This site on YedF, a putative sulfur carrier protein from Salmonella typhi, mixes several kinds of chemistry. A strand and a helix present nonpolar side chains alongside exposed backbone and polar groups, while nearby loops carry both positive and negative charges. An antibody must cover the nonpolar surface without leaving buried polar groups unpaired.

Target sequence: MKNIVPDYRLDMVGEPCPYPAVATLEAMPQLKKGEILEVVSDCPQSINNIPLDARNHGYTVLDIQQDGPTIRYLIQK

Starting antibody Fv: VH: EVQLVQSGAEVKKPGSSVKVSCKASGYTFTDYNMHWVRQAPGQGLEWIGEIKPEVVMTKYNQKFKDRATLTVDKSTSTAYMELSSLRSEDTAVYYCARSDQEGDSTYFDVWGQGTLVTVSS VL: DIQMTQSPSSVSASVGDRVTITCKASQSIGNNLAWYQQKPGKSPKLLIYKGSNLQSGVPSRFSDSGSGTDFTLTISSLQPEDFATYFCQQDYGKTITFGGGTKVEIK

In silico complex, binder last:
């Protein structure tokens, strides 16, 4: 698998649900077409909310990786 | 009048950190992105990174990714750049510069006055 | 990273001269180029963005031409206030990069 280098990072570690998902939806319009956002969250519900919200808005979920309590998402506009 | 006013010159020892501030006035702080660019004495310009202040997203030049930290304080309309593990080659004038959030192009229409950071033993 | 190569590194010119400065990108950047002017001890000042858009307050003697990899900044009739260093900048790549600069000096 190729190494995906994100364009921007959104650090939501320490934020309670649903704020990581809300922030992701606020961030994605600020990206240019094809740019990749790295979202980092430790709120457990984000594993459901962030990918669903991204797909519902026409964004592409490229990767989801969990490292202990921390979940890293790569989302393309 | 749109202005970016930076903190004063710093003299630092190798291995330490520096944090430069950039106070914005004359515009809505969260409507523009903030960048940091440095210029070593007699040299060209080197982009460090970008922070989008509304949702606080960051993007870094890979060269600085592990040492640079960009932050904002929206309540004071101030951006910060912290550079850690300083070396003598980090001696430079550090600028903040804003860019438009509209369109697909990034260019810097307003610059701070610059902050000289000198790293010497 | 996209490298931006400026030439010449310096040019000596007289008031009234036509001055051209070139900037070459290591790969195509479309029209994603900006030009800046910097005087000694001062911060850079935006002149031209998106290849051909003149920033407000910049005199019409400044112009840009080119696209893709080769770009030229032209000062049609050099004025005393134009003696400065000029930089190009691209934002097509993931990393913003600048040309090495061209110093325009009085002859």

All structures and outcomes here are computed rather than measured, reflecting how a predictive model rates each variant's interface. Numbering is sequential along each chain; antibody residues are marked heavy or light, and unmarked residues are the target's.

At the start, CDR-H2 supplies most of the interface, surrounding target Y8, pairing with the backbone of R9 and reaching the helix at E26 and A27. CDR-H3 and CDR-L3 meet target K32, and CDR-L3 also engages V5 and D7.

## Mutant 1

The first mutant combines heavy D109N with light N32H/K94R. Of the original residues, only light K94 has steady contacts: a hydrogen bond to the target V5 backbone and a salt bridge with D7.

It scores above the starting design, and all three substitutions are kept. Light R94 only grazes V5 and D7, and the other two still make no steady contact, so the contacts do not explain the gain.

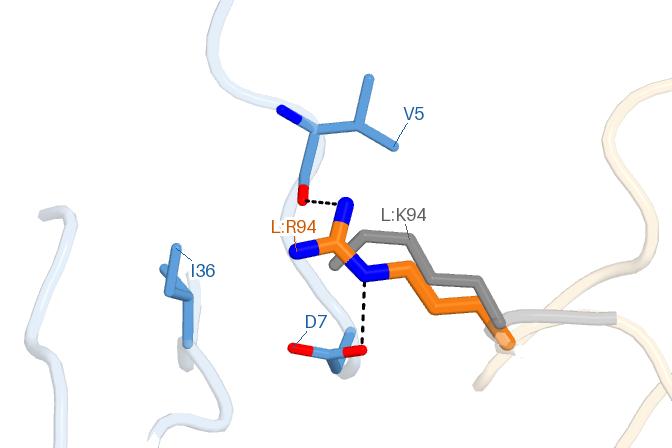
Light K94R near target V5, D7 and I36, with the old side chain gray, the new one orange and target residues blue. Dashes in these pictures mark polar contacts in a single prediction; only those that persist from model to model count as bonds in the text.

## Mutant 2

Heavy M57A/D104G/S105V shortens a methionine that lies against target Y8, L10, A27, Q30, L31 and L37. Heavy D104 hydrogen-bonds through its backbone to K32, which heavy S105 only brushes.

The predicted effect is negative, and mutant 1 stands. Heavy A57 scarcely reaches Y8 and R9, heavy G104 keeps the backbone bond, and heavy V105 has no steady contact. Lost packing or a more flexible CDR-H3 may outweigh the new polar contacts of heavy K52 and K59.

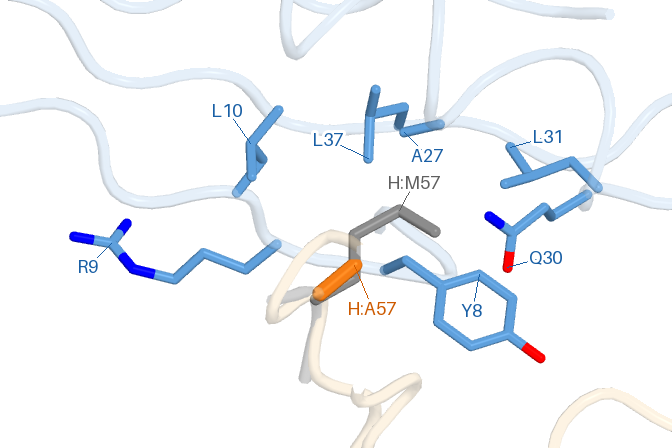
Heavy M57A with target Y8, L10, A27, Q30, L31 and L37.

## Mutant 3

Heavy V55Y/M57V/K59A alters the same methionine, together with a valine touching target L10, E26 and A27 and a lysine resting on D7 and Y8.

This mutant underperforms mutant 1 in silico. Heavy Y55 touches A23 and E26, heavy V57 retains only Y8 and L10, and heavy A59 loses D7. Thinner coverage by CDR-H2 probably costs more than heavy Q101 gains by engaging Q30.

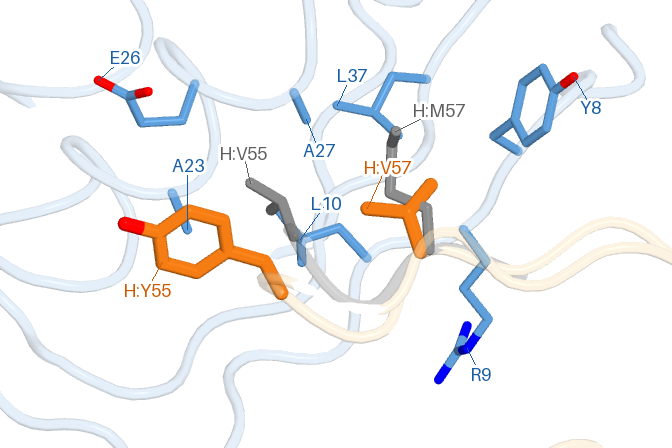
Heavy V55Y/M57V with target Y8, L10, A23, E26 and A27.

## Mutant 4

Heavy Y32H/M57A/D104E again removes the broadly packed methionine. Heavy Y32 has no steady target contact, and heavy D104 has its backbone bond to K32.

The set is predicted to be harmless but no improvement, so mutant 1 stays. Heavy A57 makes little contact, while heavy E104 keeps the bond and also leans on K32. Salt bridges form from heavy K59 to E35 and from light D91 to K32, possibly offsetting the lost packing.

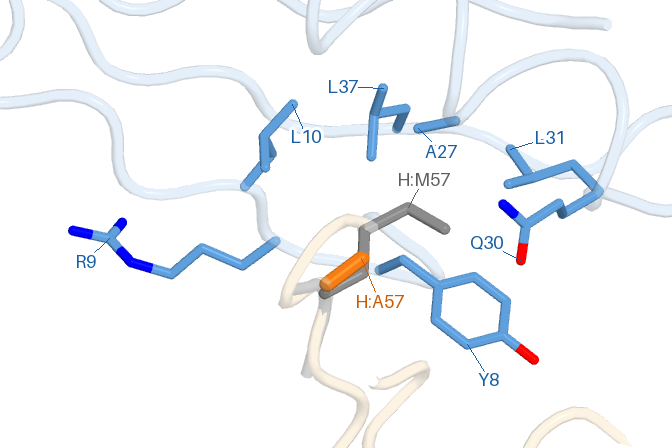
Heavy M57A beside target Y8, R9, L10, A27 and L31.

## Mutant 5

In heavy E54S/V56E/D104E, the first two original residues are marginal: heavy E54 skims target Q30, and heavy V56 skims R9 and L10. Heavy D104 bonds to K32 through its backbone.

The mutant outperforms mutant 1 in silico and becomes the best design so far. Heavy S54 hydrogen-bonds to Q30, the other two positions keep similar contacts, and heavy M57 lets go of Q30 and L37. A short hydroxyl side chain may suit the Q30 amide better than glutamate does, although its contribution is not isolated.

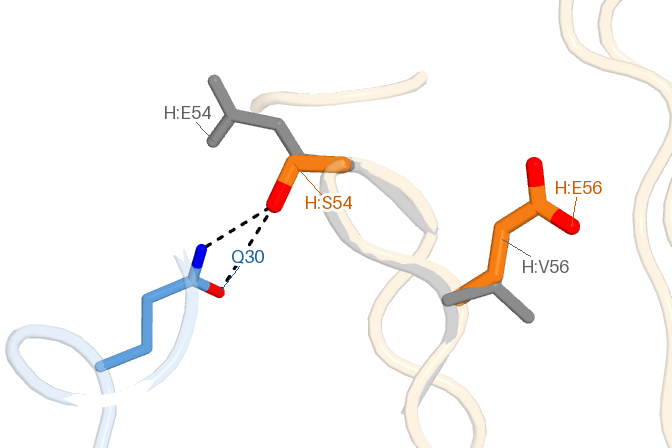
Heavy E54S/V56E near target Q30.

## Mutant 6

Heavy T58M/E104T/S105E replaces two residues whose backbones bond to target R9 and K32, respectively, and a serine at the fringe of K32.

It scores far below mutant 5. Heavy M58 preserves the R9 pairing, but heavy T104 loses its bond, heavy E105 finds no steady partner, and heavy M57 leaves L10. A disturbed CDR-H3 fit at K32 is one plausible cause.

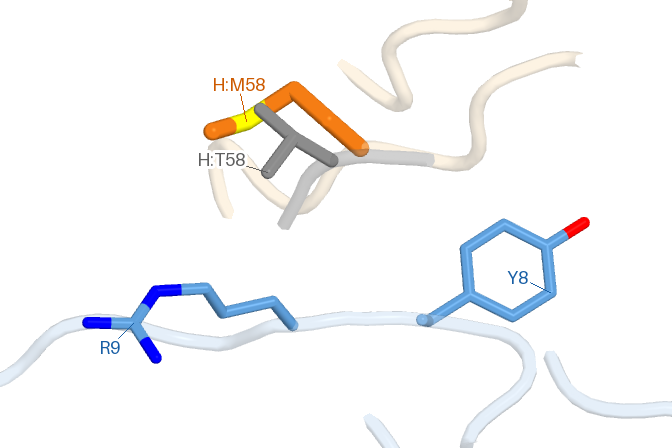
Heavy T58M with target Y8 and R9.

## Mutant 7

Heavy V55Y/M57W/T58R enlarges three CDR-H2 residues. The valine touches target E26 and A27, the methionine touches Y8, L10, A27 and L31, and the threonine pairs with the R9 backbone.

The predicted effect is strongly negative, leaving mutant 5 in place. No reliable binding geometry emerges, so new contacts cannot be assigned. The combined bulk may keep the loop from seating against the strand and helix.

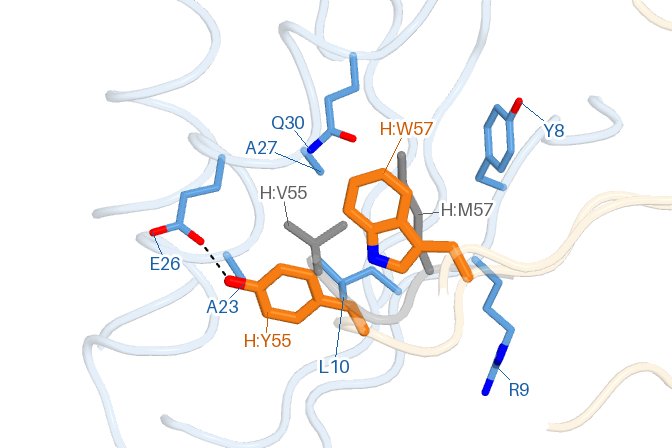
Heavy V55Y/M57W with target Y8, L10, E26, A27 and Q30.

## Mutant 8

Heavy S54K/V55Q/Q101Y changes the serine bonded to target Q30, the valine on E26 and A27, and a glutamine that just reaches Q30.

The combination is predicted to be harmful relative to mutant 5. Heavy K54 loses the hydrogen bond, although heavy Q55 makes its own to Q30 and heavy Y101 rests against that residue. Light R94 also releases V5. The new Q30 contacts apparently fail to compensate.

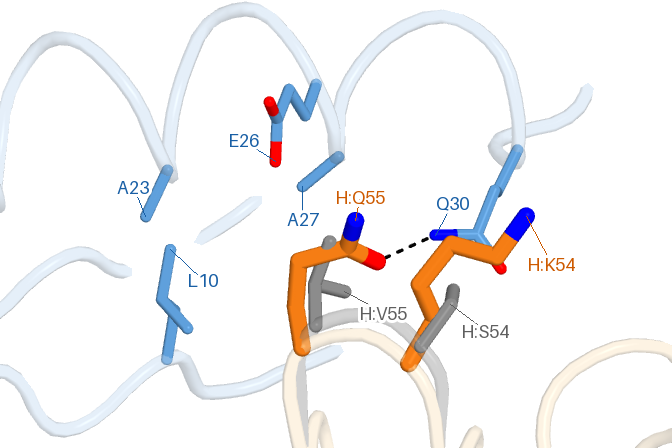
Heavy S54K/V55Q with target E26, A27 and Q30.

## Mutant 9

Heavy S54H/S105D is paired with light R94H. Heavy S54 bonds to target Q30, and heavy S105 grazes K32. In the best design so far, light R94 lies on V5, bonds to the V5 and P6 backbones and forms a salt bridge with D7.

This mutant scores below mutant 5. Light H94 touches and hydrogen-bonds to D7 alone, heavy H54 loses the Q30 bond, and heavy D105 has no steady contact. Histidine, shorter than arginine and mostly neutral, probably serves the V5–D7 stretch less well.

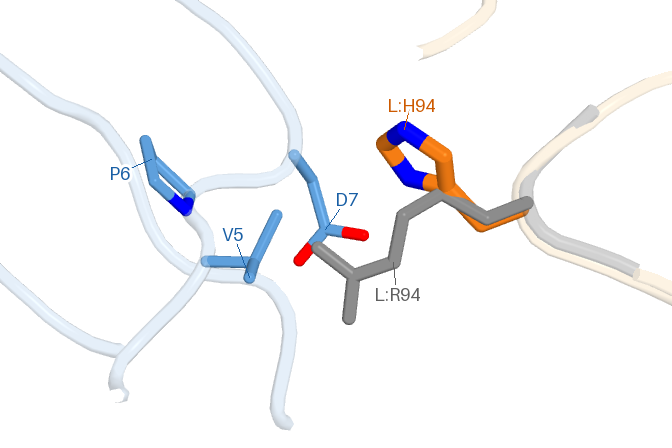
Light R94H with target V5, P6 and D7.

## Mutant 10

Heavy M57V/Q101N/E104W replaces the methionine on target Y8, L10, A27 and L31, the glutamine bordering Q30, and the glutamate whose backbone bonds to K32.

The predicted effect is roughly neutral, and mutant 5 is retained. Heavy V57 keeps Y8 and L10, while heavy N101 has no steady contact. Heavy W104 preserves the backbone bond and covers Q30 and K32, perhaps balancing the reduced packing and the loss of light R94's bonds to V5 and D7.

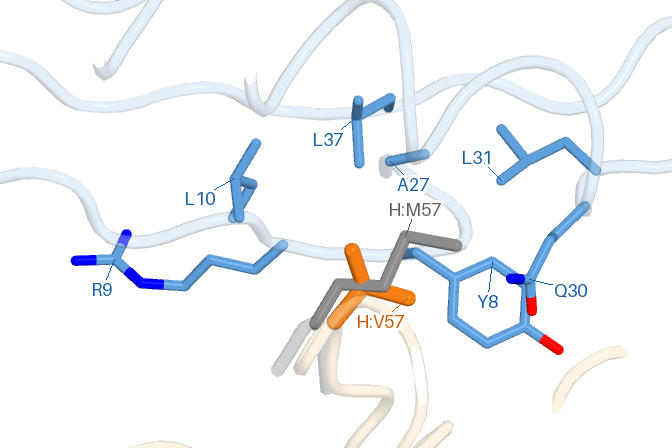
Heavy M57V with target Y8, L10, A27 and L31.

## Mutant 11

Heavy S54A/T58Q/Q101S affects the serine's bond to target Q30, the threonine paired with R9, and the glutamine at the edge of Q30.

It underperforms mutant 5 in silico. Heavy Q58 maintains the backbone pairing, heavy S101 only skims K32, and heavy A54 has no hydroxyl to offer Q30. That missing bond is a likely contributor, though light R94 also loses V5.

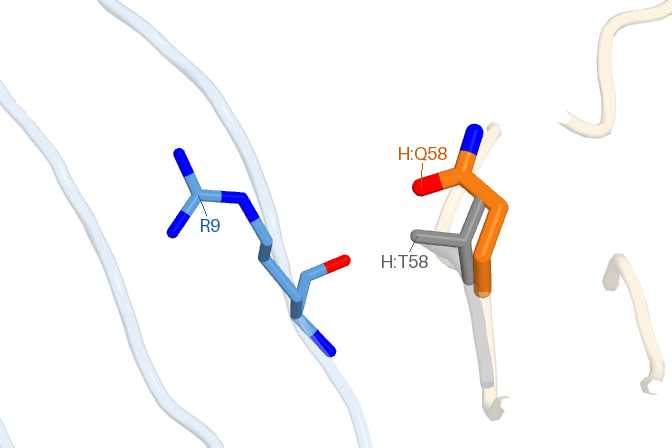
Heavy T58Q beside target R9.

## Mutant 12

Heavy E50A/K52Y/K59M exchanges three charged residues packed around target Y8. Heavy E50 also hydrogen-bonds to Y8, heavy K52 touches Q30, and heavy K59 touches D7.

The mutant scores far below mutant 5, and its placement on the target is too uncertain to interpret. These side chains may jointly cradle Y8, with a carboxylate for its hydroxyl and lysine methylenes for its ring.

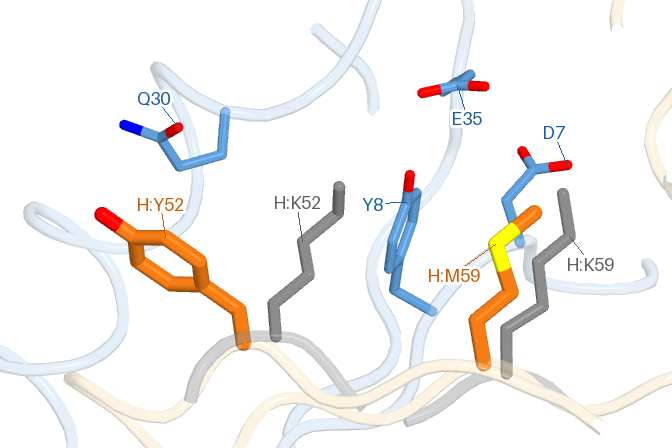
Heavy K52Y/K59M with target D7, Y8, Q30 and E35.

## Mutant 13

Heavy M57A comes with light Q55H/Y92K. The methionine contacts target Y8, L10, A27 and L31, whereas neither light residue has a steady contact.

This set is predicted to be very helpful and replaces mutant 5 as the best design so far. Heavy A57 only brushes Y8, R9 and L10, and both light positions still lack steady contacts. Elsewhere, heavy K52 bonds to the Q30 backbone, heavy K59 forms a salt bridge with D7, and heavy Q101 settles against Q30. Alanine may let neighbors seat better, but the same substitution appears in mutants 2 and 4 without a gain. Any benefit seems to depend on context, and the light substitutions may act indirectly.

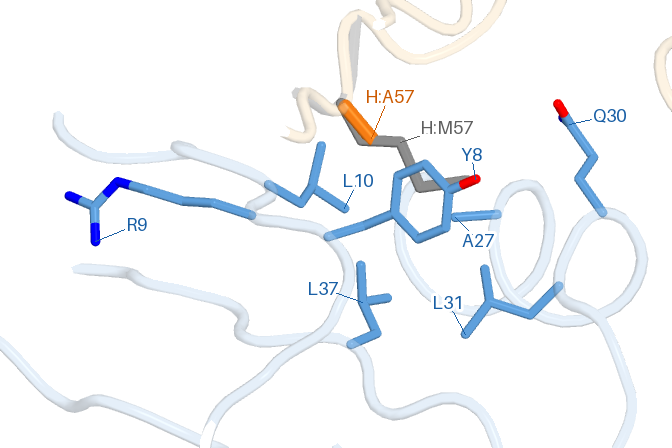
Heavy M57A near target Y8, R9, L10, A27, Q30 and L31.

## Mutant 14

Heavy N33D/E104W/T106Q is made on mutant 13. There, heavy N33 grazes target Q30, heavy E104 lies against K32 and bonds to the K33 backbone, and heavy T106 hydrogen-bonds to K32.

The predicted effect is negative. Heavy W104 still engages K32 but loses K33, heavy Q106 merely brushes Y8, and heavy D33 remains marginal. The salt bridges from light D91 to K32 and heavy K59 to D7 disappear. Since tryptophan is tolerated in mutant 10, a weakened polar network around K32 seems a likelier cause than its bulk alone.

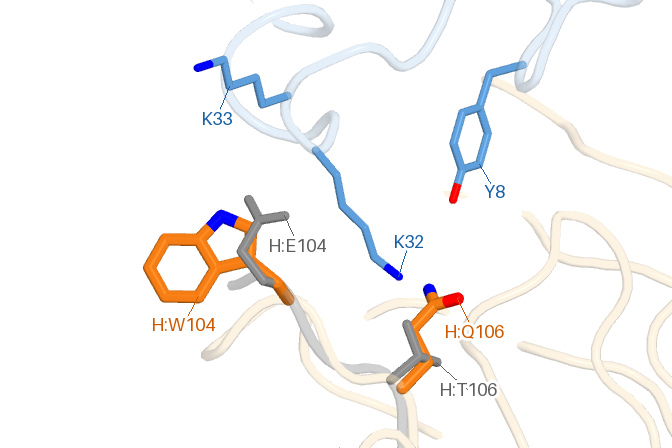
Heavy E104W/T106Q with target Y8, K32 and K33.

## The resulting design

Mutant 13 is the overall best, scoring far above the start with a confidently predicted interface. It carries heavy E54S/V56E/M57A/D104E/D109N and light N32H/Q55H/Y92K/K94R.

Final sequence: VH: EVQLVQSGAEVKKPGSSVKVSCKASGYTFTDYNMHWVRQAPGQGLEWIGEIKPSVEATKYNQKFKDRATLTVDKSTSTAYMELSSLRSEDTAVYYCARSDQEGESTYFNVWGQGTLVTVSS VL: DIQMTQSPSSVSASVGDRVTITCKASQSIGNHLAWYQQKPGKSPKLLIYKGSNLHSGVPSRFSDSGSGTDFTLTISSLQPEDFATYFCQQDKGRTITFGGGTKVEIK

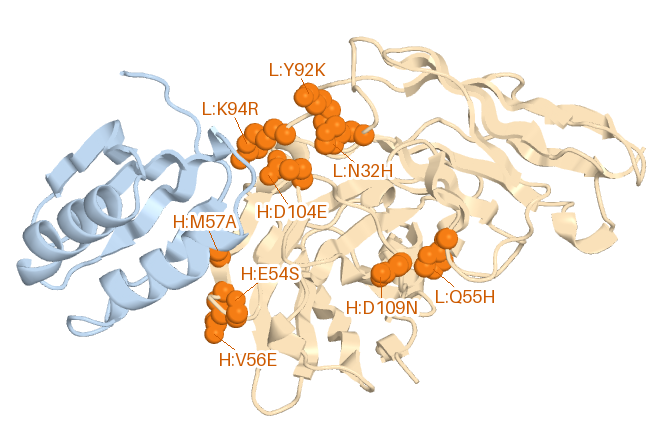
The final complex, with the target pale blue, the antibody pale orange and side chains that differ from the start as orange spheres.

The predictions favor a CDR-H2 that surrounds target Y8 with heavy E50, K52 and K59, the last also pairing with D7 and E35. They favor a small hydrogen-bonding residue at heavy 54 for Q30, assisted by heavy Q101, and a compact nonpolar one at heavy 55 for the helix. Heavy 58 pairs with R9 through its backbone, though no mutant replacing its threonine improves. Extensive packing at heavy 57 appears dispensable in a suitable background.

At the charged edges, the preferred arrangement places heavy E104, heavy T106 and light D91 around target K32, with a long cationic side chain at light 94 for D7. Because substitutions come in groups, these individual preferences remain inferences. The predictions argue against crowding CDR-H2 with several bulky residues, stripping the charged side chains around Y8, or giving up the polar partners of Q30 and K32.